# Refining an antibody against a TonB C-terminal domain

An aspartate on an exposed strand sits at the center of this site, flanked by valines and by loops bearing proline and glutamine. It belongs to the target, a TonB C-terminal domain-containing protein from Burkholderiales, and the binder is an antibody Fv. All structures and outcomes here are a model's predictions rather than laboratory measurements.

Target: MKKLLLATAILVSSFSAFASEVAPAVDKQTCEKPVYPKSALMNEETGTVVLSVLIGPDGAVVDSKVEKSSGSKALDKATQKIYSSCKFKPGAKDGKPQQAWTKLEYVWSLS

Starting antibody: VH: EVQLVESGGGLIQPGGSLRLSCAASGLTVERGAMHWVRQAPGKGLEWVSVLASFDYTKYADSVKGRFTISRNNSKNTLYLQMNSLRAEDTAIYYCARRGEDLRLSWGQGTLVTVSS VL: DIQMTQSPSSVSASVGDRVTITCRASQGIYNALAWYQQKPGKAPQLLIYAANNLQSGVPPRFSGSGSGTDFTLTITSLQPEDFASYYCQQAFSPRRLTFGGGTKVEIK

Modelled complex:
Amino acid sequence: MKKLLLATAILVSSFSAFASEVAPAVDKQTCEKPVYPKSALMNEETGTVVLSVLIGPDGAVVDSKVEKSSGSKALDKATQKIYSSCKFKPGAKDGKPQQAWTKLEYVWSLS
Amino acid sequence: EVQLVESGGGLIQPGGSLRLSCAASGLTVERGAMHWVRQAPGKGLEWVSVLASFDYTKYADSVKGRFTISRNNSKNTLYLQMNSLRAEDTAIYYCARRGEDLRLSWGQGTLVTVSS
Amino acid sequence: DIQMTQSPSSVSASVGDRVTITCRASQGIYNALAWYQQKPGKAPQLLIYAANNLQSGVPPRFSGSGSGTDFTLTITSLQPEDFASYYCQQAFSPRRLTFGGGTKVEIK
């Protein structure tokens, strides 16, 4: 009496498998807590940093580059350090882990 | 096209020091992971050291405390400072870069001979 | 660290022979395995990446198979230029290069 449900589940699985490329994802709970750089704090520097972070098949942070600077080198470097401390779920293509870039955004504000 | 050119090899006495260089083109040594790999005569490939992003460094146990990996970003050059050299350090030393596709680019190697 | 166990350490073979080299990882690495060929006095050259993909310019007599922990390099009809050493290398953990011990393929 469950033959119709099995047919429906099989069709959904087939479509998902053929389309699957998954970007790396950060586990934010594993990141070091942000610390405002002293020089940036003293100079009241703020802004948004956009990074690209390269994640290996094992989830390790291999590299990063600043895509959009906050306008402060200290804030940019601090952002790279925070994300280098995080664990990531690796990217995948067709269910196989691969090295891949992902974009991350961080906002530095004094409020 | 990536090119890696090692230099600085030669004959040195035990206890001596030698600095290897790896000049890179088609990539920047500031970014990604750069490795030294050596091969003693008639032996297999032995990883020596890595310098990666965020100043991450790691060394094989056989060279810890004696070898220092570094880079000069303005010259796009990787270095291996080798101190307190031993006969067992005799090898061809290769510079290698792991690309984004996880494939290695290799230099041609430079020979280090540690002998009295 | 991921250990790579490669066997055999050497093979004596004749032109036309089929040669099989195996490599085992100490942990699962999916398909993140590369094979290299090294001729005397030369740097290693990539043959196969991601376990079973031939590098551009590599003859089709070379093939790779396996996943997880067990991998195989096969040469289906050995040629004179194939007498060389062969190494496997894990590509799963990118900050560390781990090579198999190597296999020297020698003329019988």

Antibody residues carry H: for the heavy chain or L: for the light chain, and target residues have no prefix. Numbering is sequential along each chain.

Initially, CDR-H1 and CDR-H2 gather around that aspartate, Asp63, while CDR-H3 reaches Gln99 and Trp101. The light chain meets the loops holding Pro57, Asp58 and Pro97. Each mutant is compared with the parent, the best design so far.

## The heavy chain at Gln99 and Asp63

Tryptophan in place of H:Arg98 is predicted to be very helpful. The arginine in CDR-H3 has no lasting contact with the target, whereas the indole hydrogen-bonds to Gln99. Nearby, H:Arg31 moves away from the like-charged Lys65, and both it and H:Ser53 bond to the Ser64 backbone. A rigid ring with a hydrogen-bond donor may both engage the glutamine and settle the neighboring loops. This mutant becomes the parent.

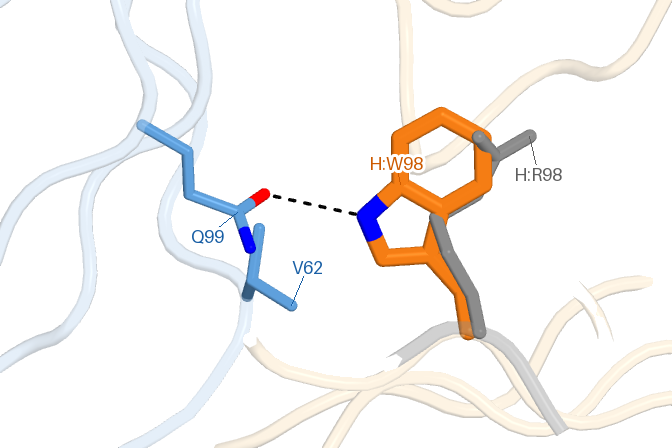
Tryptophan in place of H:Arg98 near Val62 and Gln99, with the old side chain gray, the new one orange and target residues blue. Dashes in these pictures mark polar contacts in a single prediction; the text follows the consensus of the predictions, so the two can differ.

Histidine in place of H:Arg31 leaves predicted binding about the same. A hydrogen bond replaces the salt bridge to Asp63, while packing on Asp63 and the bond to the Ser64 backbone survive. A polar donor seems sufficient here, even without a full positive charge. The parent stays.

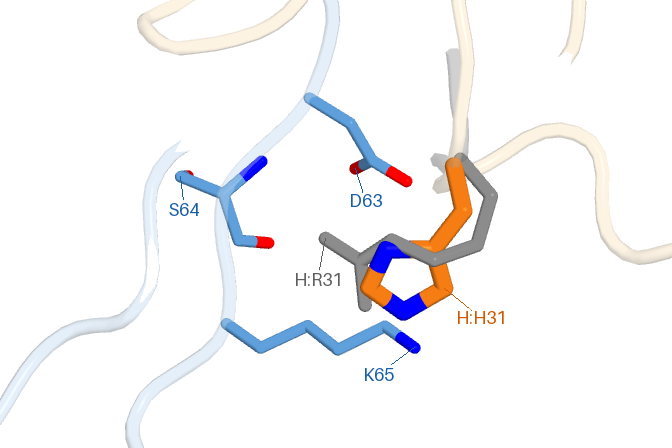
Histidine in place of H:Arg31, with Asp63, Ser64 and Lys65.

## CDR-L3 and the flanks of the site

Asparagine in place of L:Ser93 gives a much poorer predicted binder. Serine hydrogen-bonds to Asp58, but asparagine only grazes it, and H:Phe54 slips from Val61 and Ser64 toward Lys81. The longer amide probably cannot reproduce the short hydroxyl's geometry, so being polar is not enough. Serine is kept.

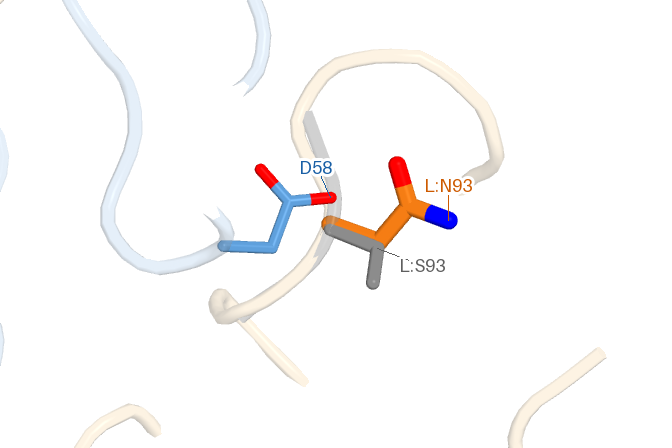
Asparagine in place of L:Ser93, beside Asp58.

With lysine in place of H:Glu30, the predicted effect is neutral. Both side chains have only marginal contact with Asp63, which may be why reversing the charge matters so little.

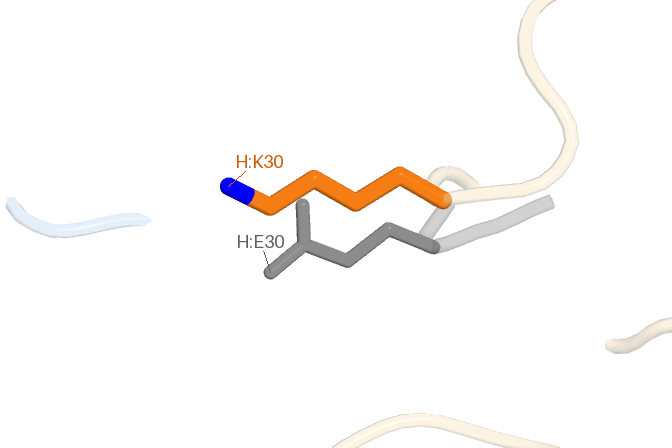
Lysine in place of H:Glu30, with no target residue near enough to show.

Isoleucine in place of L:Ala91 is predicted to be harmless. Like alanine, it merely brushes Pro57, so the added bulk finds no useful packing. Neither of these peripheral mutations is adopted.

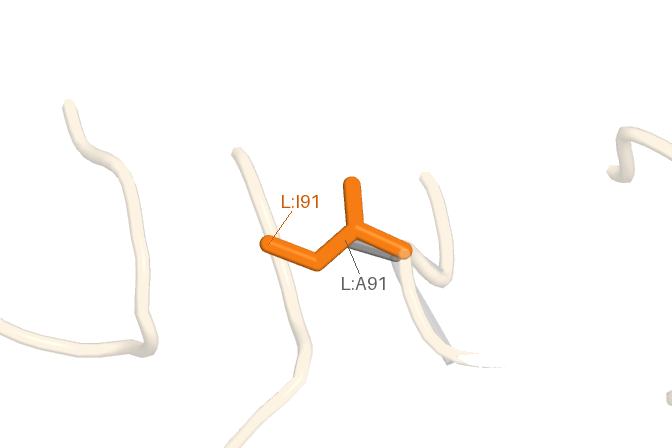
Isoleucine in place of L:Ala91, with no target residue in drawing range.

## The glycines of CDR-H1 and CDR-H3

With asparagine in place of H:Gly32, the antibody is expected to be a far weaker binder. Glycine's backbone hydrogen-bonds to Asp63, while asparagine holds no stable contact. H:Arg31 and H:Ser53 also release Ser64, the serine shifting to Val62 and Asp63. A side chain here may crowd the interface or disfavor a backbone shape that glycine adopts easily. The mutation is dropped.

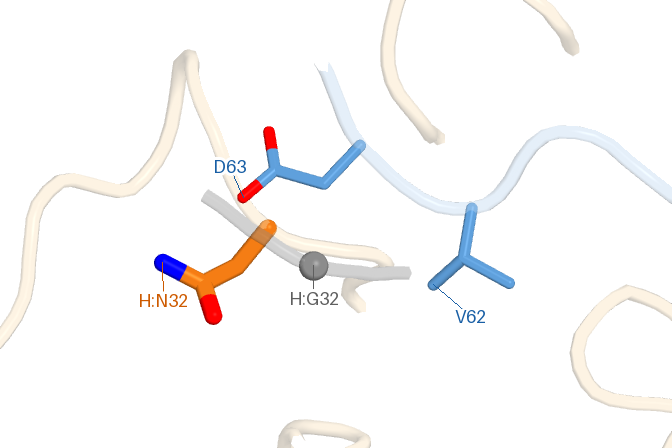
Asparagine in place of H:Gly32, with Val62 and Asp63.

Phenylalanine in place of H:Gly99 makes no real predicted difference. The backbone hydrogen bond to the target's Gln99 persists, and the ring adds no contact. H:Arg31 drifts from Ser64 back toward Lys65 without evident cost. This glycine can apparently accept bulk, though the parent retains it.

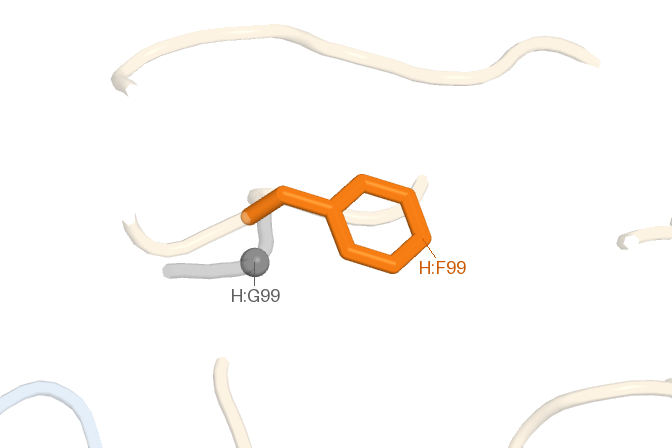
Phenylalanine in place of H:Gly99, with no target residue close enough to appear.

For valine in place of H:Gly32, the predicted effect is strongly negative. The backbone bond to Asp63 disappears, leaving faint contact with Val62 and Asp63, and H:Arg31 loses its packing on Asp63 and its bond to Ser64. Since polar and nonpolar replacements both fare badly, the likely problem is having a side chain at all. Glycine stays.

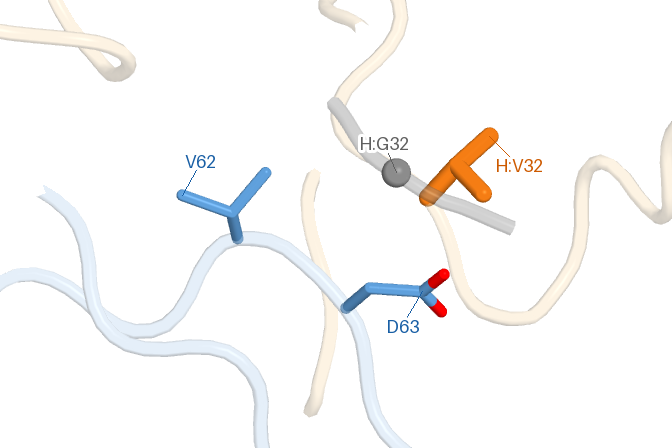
Valine in place of H:Gly32, with Val62 and Asp63.

## CDR-L1 at Lys96 and Pro97

Tryptophan in place of L:Asn31 is predicted to be harmless but no help. Asparagine has no consistent partner, whereas the indole rests against Lys96. Packing on a flexible loop lysine may be worth little, and the mutation is not carried forward.

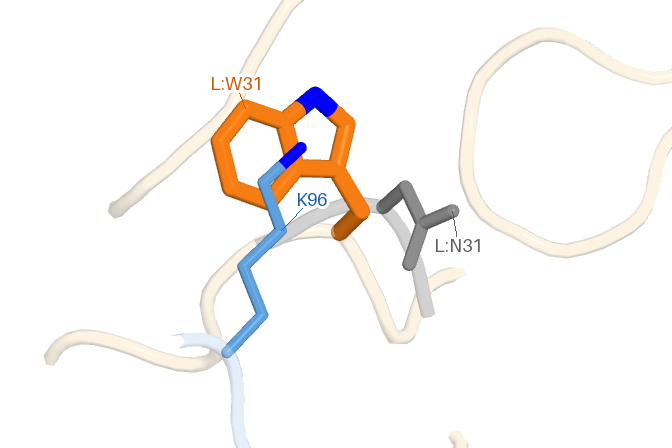
Tryptophan in place of L:Asn31, beside Lys96.

Leucine in place of L:Tyr30 is predicted to be harmful. Tyrosine lies against Lys96 and Pro97, but leucine reaches only the proline, and H:Ser53 loses a hydrogen bond to Ser64. A flat aromatic face probably covers this loop better than a branched aliphatic group, so tyrosine is retained.

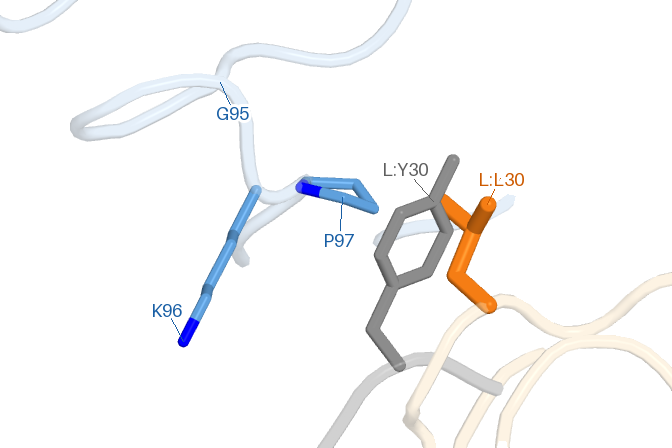
Leucine in place of L:Tyr30, with Gly95, Lys96 and Pro97.

## The heavy chain at Pro57 and Val62

Methionine in place of H:Leu102 yields a better predicted binder. Leucine packs against Gln99, while methionine also reaches Pro57, and H:Trp98 now packs on Gln99 too. The gain could reflect these contacts, or simply relief from leucine's branched shape between the two target loops. This mutant is the new parent.

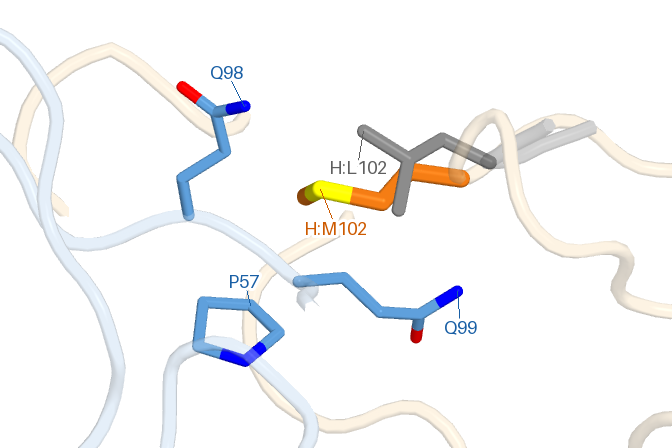
Methionine in place of H:Leu102, with Pro57, Gln98 and Gln99.

With leucine in place of H:Ala52, the predicted effect is positive. Alanine scarcely reaches Val62, whereas leucine packs against it, plausibly filling a hydrophobic gap beside the strand. H:Ser53 trades bonds to Val62 and Ser64, along with its packing on Asp63, for a hydrogen bond to Asp63. H:Phe54 gains packing on Asp63, and H:Met102 on Gln98. The leucine joins the parent.

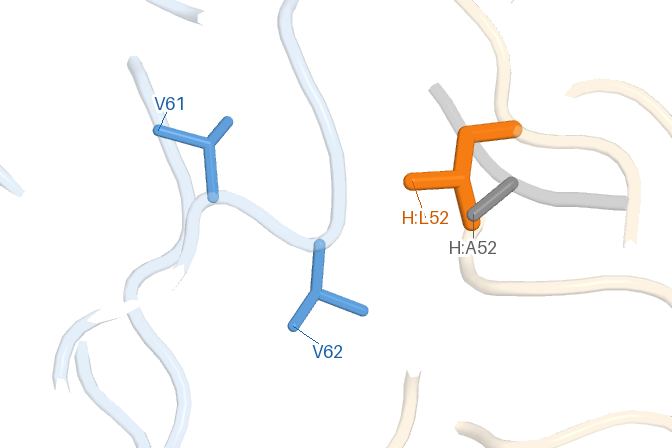
Leucine in place of H:Ala52, with Val61 and Val62.

Isoleucine in place of H:Leu52 is expected to bind about as well as the parent. It packs on Val62 just as leucine does, suggesting that hydrophobic size matters more than the branch point. Leucine remains.

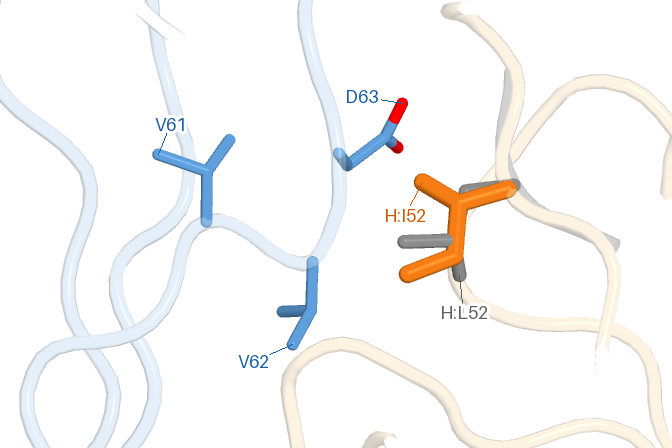
Isoleucine in place of H:Leu52, with Val61, Val62 and Asp63.

## The light-chain contacts

Valine in place of L:Arg95 has a neutral predicted effect. Arginine packs on Ala60 and hydrogen-bonds to the backbones of Val61 and Ser84, while valine only skims Ala60 and Val61. L:Pro94 picks up packing on Pro57, but the contacts do not clearly explain why losing those bonds costs so little. The parent is unchanged.

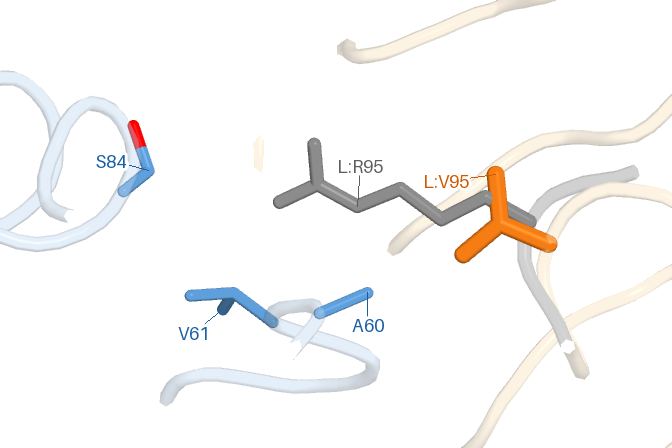
Valine in place of L:Arg95, with Ala60, Val61 and Ser84.

Phenylalanine in place of L:Tyr30 is predicted to be harmless. Both rings pack on Pro97. Together with the leucine mutant, this suggests that the ring matters and the hydroxyl is optional. With nothing gained, tyrosine stays.

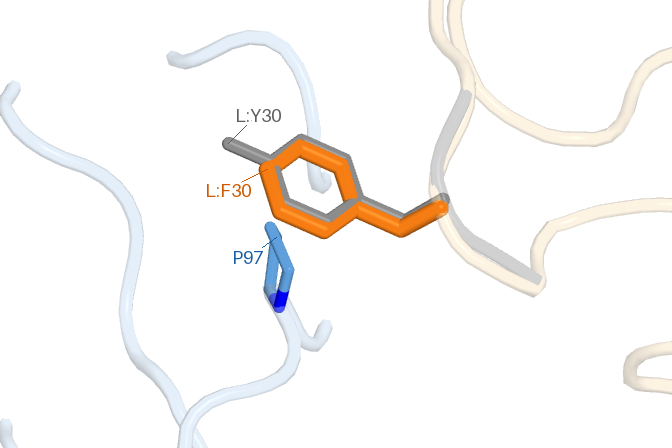
Phenylalanine in place of L:Tyr30, beside Pro97.

Leucine in place of L:Phe92 gives an equally good predicted binder. It preserves the packing on Pro57 and Asp58 and the backbone-to-backbone bond with Asp58, while L:Asn31 and L:Pro94 gain contact with Lys96 and Pro57, respectively. An aliphatic side chain seems adequate here, though the parent keeps phenylalanine.

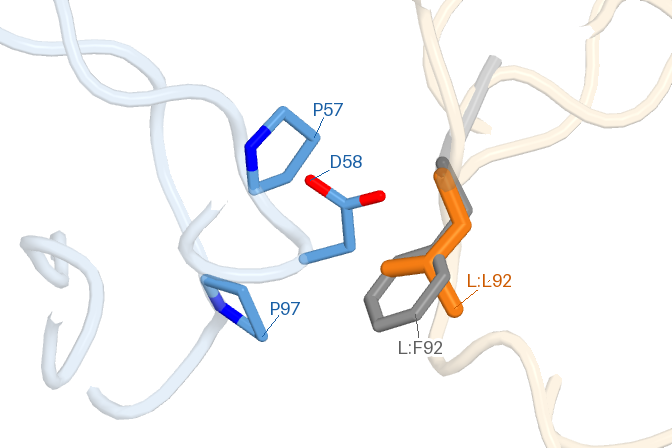
Leucine in place of L:Phe92, with Pro57, Asp58 and Pro97.

## CDR-H1 and CDR-H3

Histidine in place of H:Arg31, now in the updated parent, again has a neutral predicted effect. It hydrogen-bonds to Asp63 and still packs on Asp63 and Lys65, but lacks both the salt bridge and the bond to the Ser64 backbone. Neither appears essential, and the mutation is not adopted.

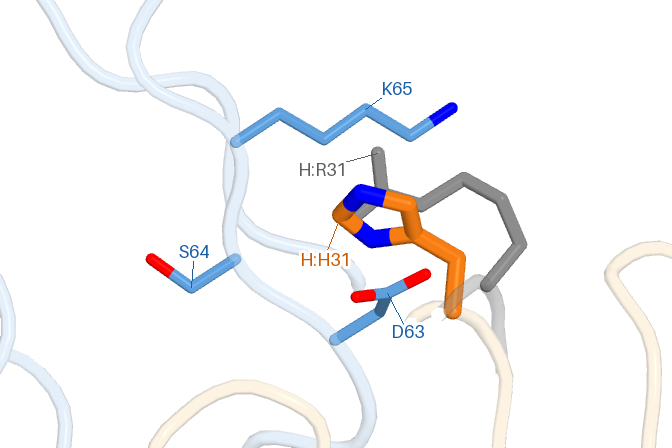
Histidine in place of H:Arg31 in the updated parent, with Asp63, Ser64 and Lys65.

Glycine in place of H:Met102 leaves predicted binding essentially unchanged. Methionine's packing on Pro57, Gln98 and Gln99 shrinks to a light touch on Gln99. Added packing is therefore a doubtful explanation for methionine's earlier gain, and removing an awkward leucine may have mattered more. Methionine stays.

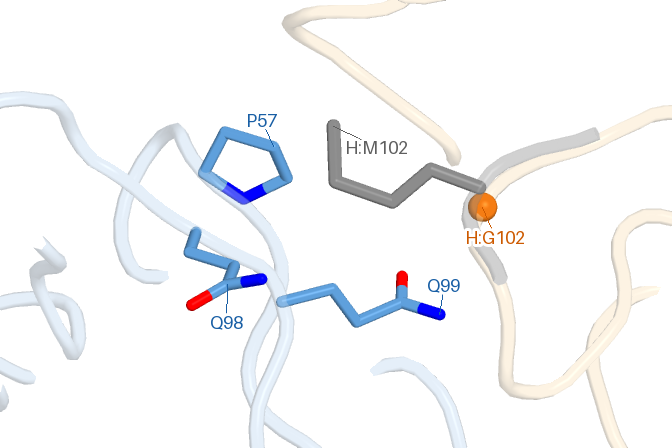
Glycine in place of H:Met102, with Pro57, Gln98 and Gln99.

## What the target wants

The best design carries H:Leu52, H:Trp98 and H:Met102. It is a much better predicted binder than the starting antibody, with a confidently modelled interface.

Final antibody: VH: EVQLVESGGGLIQPGGSLRLSCAASGLTVERGAMHWVRQAPGKGLEWVSVLLSFDYTKYADSVKGRFTISRNNSKNTLYLQMNSLRAEDTAIYYCARWGEDMRLSWGQGTLVTVSS VL: DIQMTQSPSSVSASVGDRVTITCRASQGIYNALAWYQQKPGKAPQLLIYAANNLQSGVPPRFSGSGSGTDFTLTITSLQPEDFASYYCQQAFSPRRLTFGGGTKVEIK

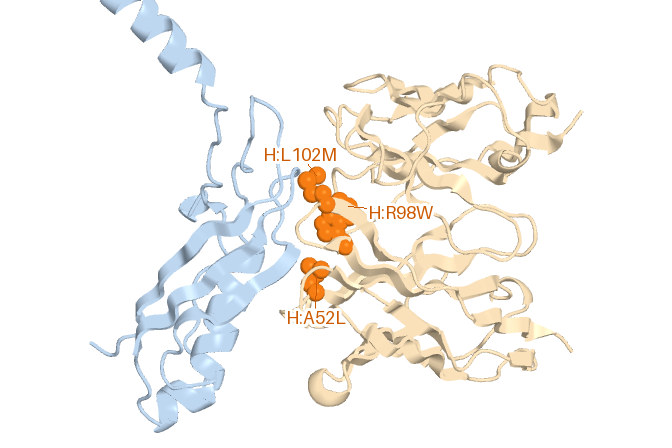
The whole final complex, with the target pale blue, the antibody pale orange and side chains that differ from the start as orange spheres.

Along the central strand, the predictions favor glycine at H:32 for its backbone bond to Asp63, a donor such as arginine or histidine at H:31, and leucine or isoleucine at H:52 against Val62. At the loops, they favor tryptophan at H:98 for Gln99, serine at L:93 for Asp58 and an aromatic ring at L:30 over Pro97. H:Ser53, H:Phe54, H:Glu100 and L:Pro94 also contact the target, but their preferences are untested.

The predictions argue against side chains at H:32, asparagine at L:93, and leucine at L:30 or H:102. They tolerate the replacements tried at H:30, H:99, L:31, L:91, L:92 and L:95. Overall, they favor a close approach to Asp63, well-placed hydrogen bonds to Asp58 and Gln99, and hydrophobic cover for Val62.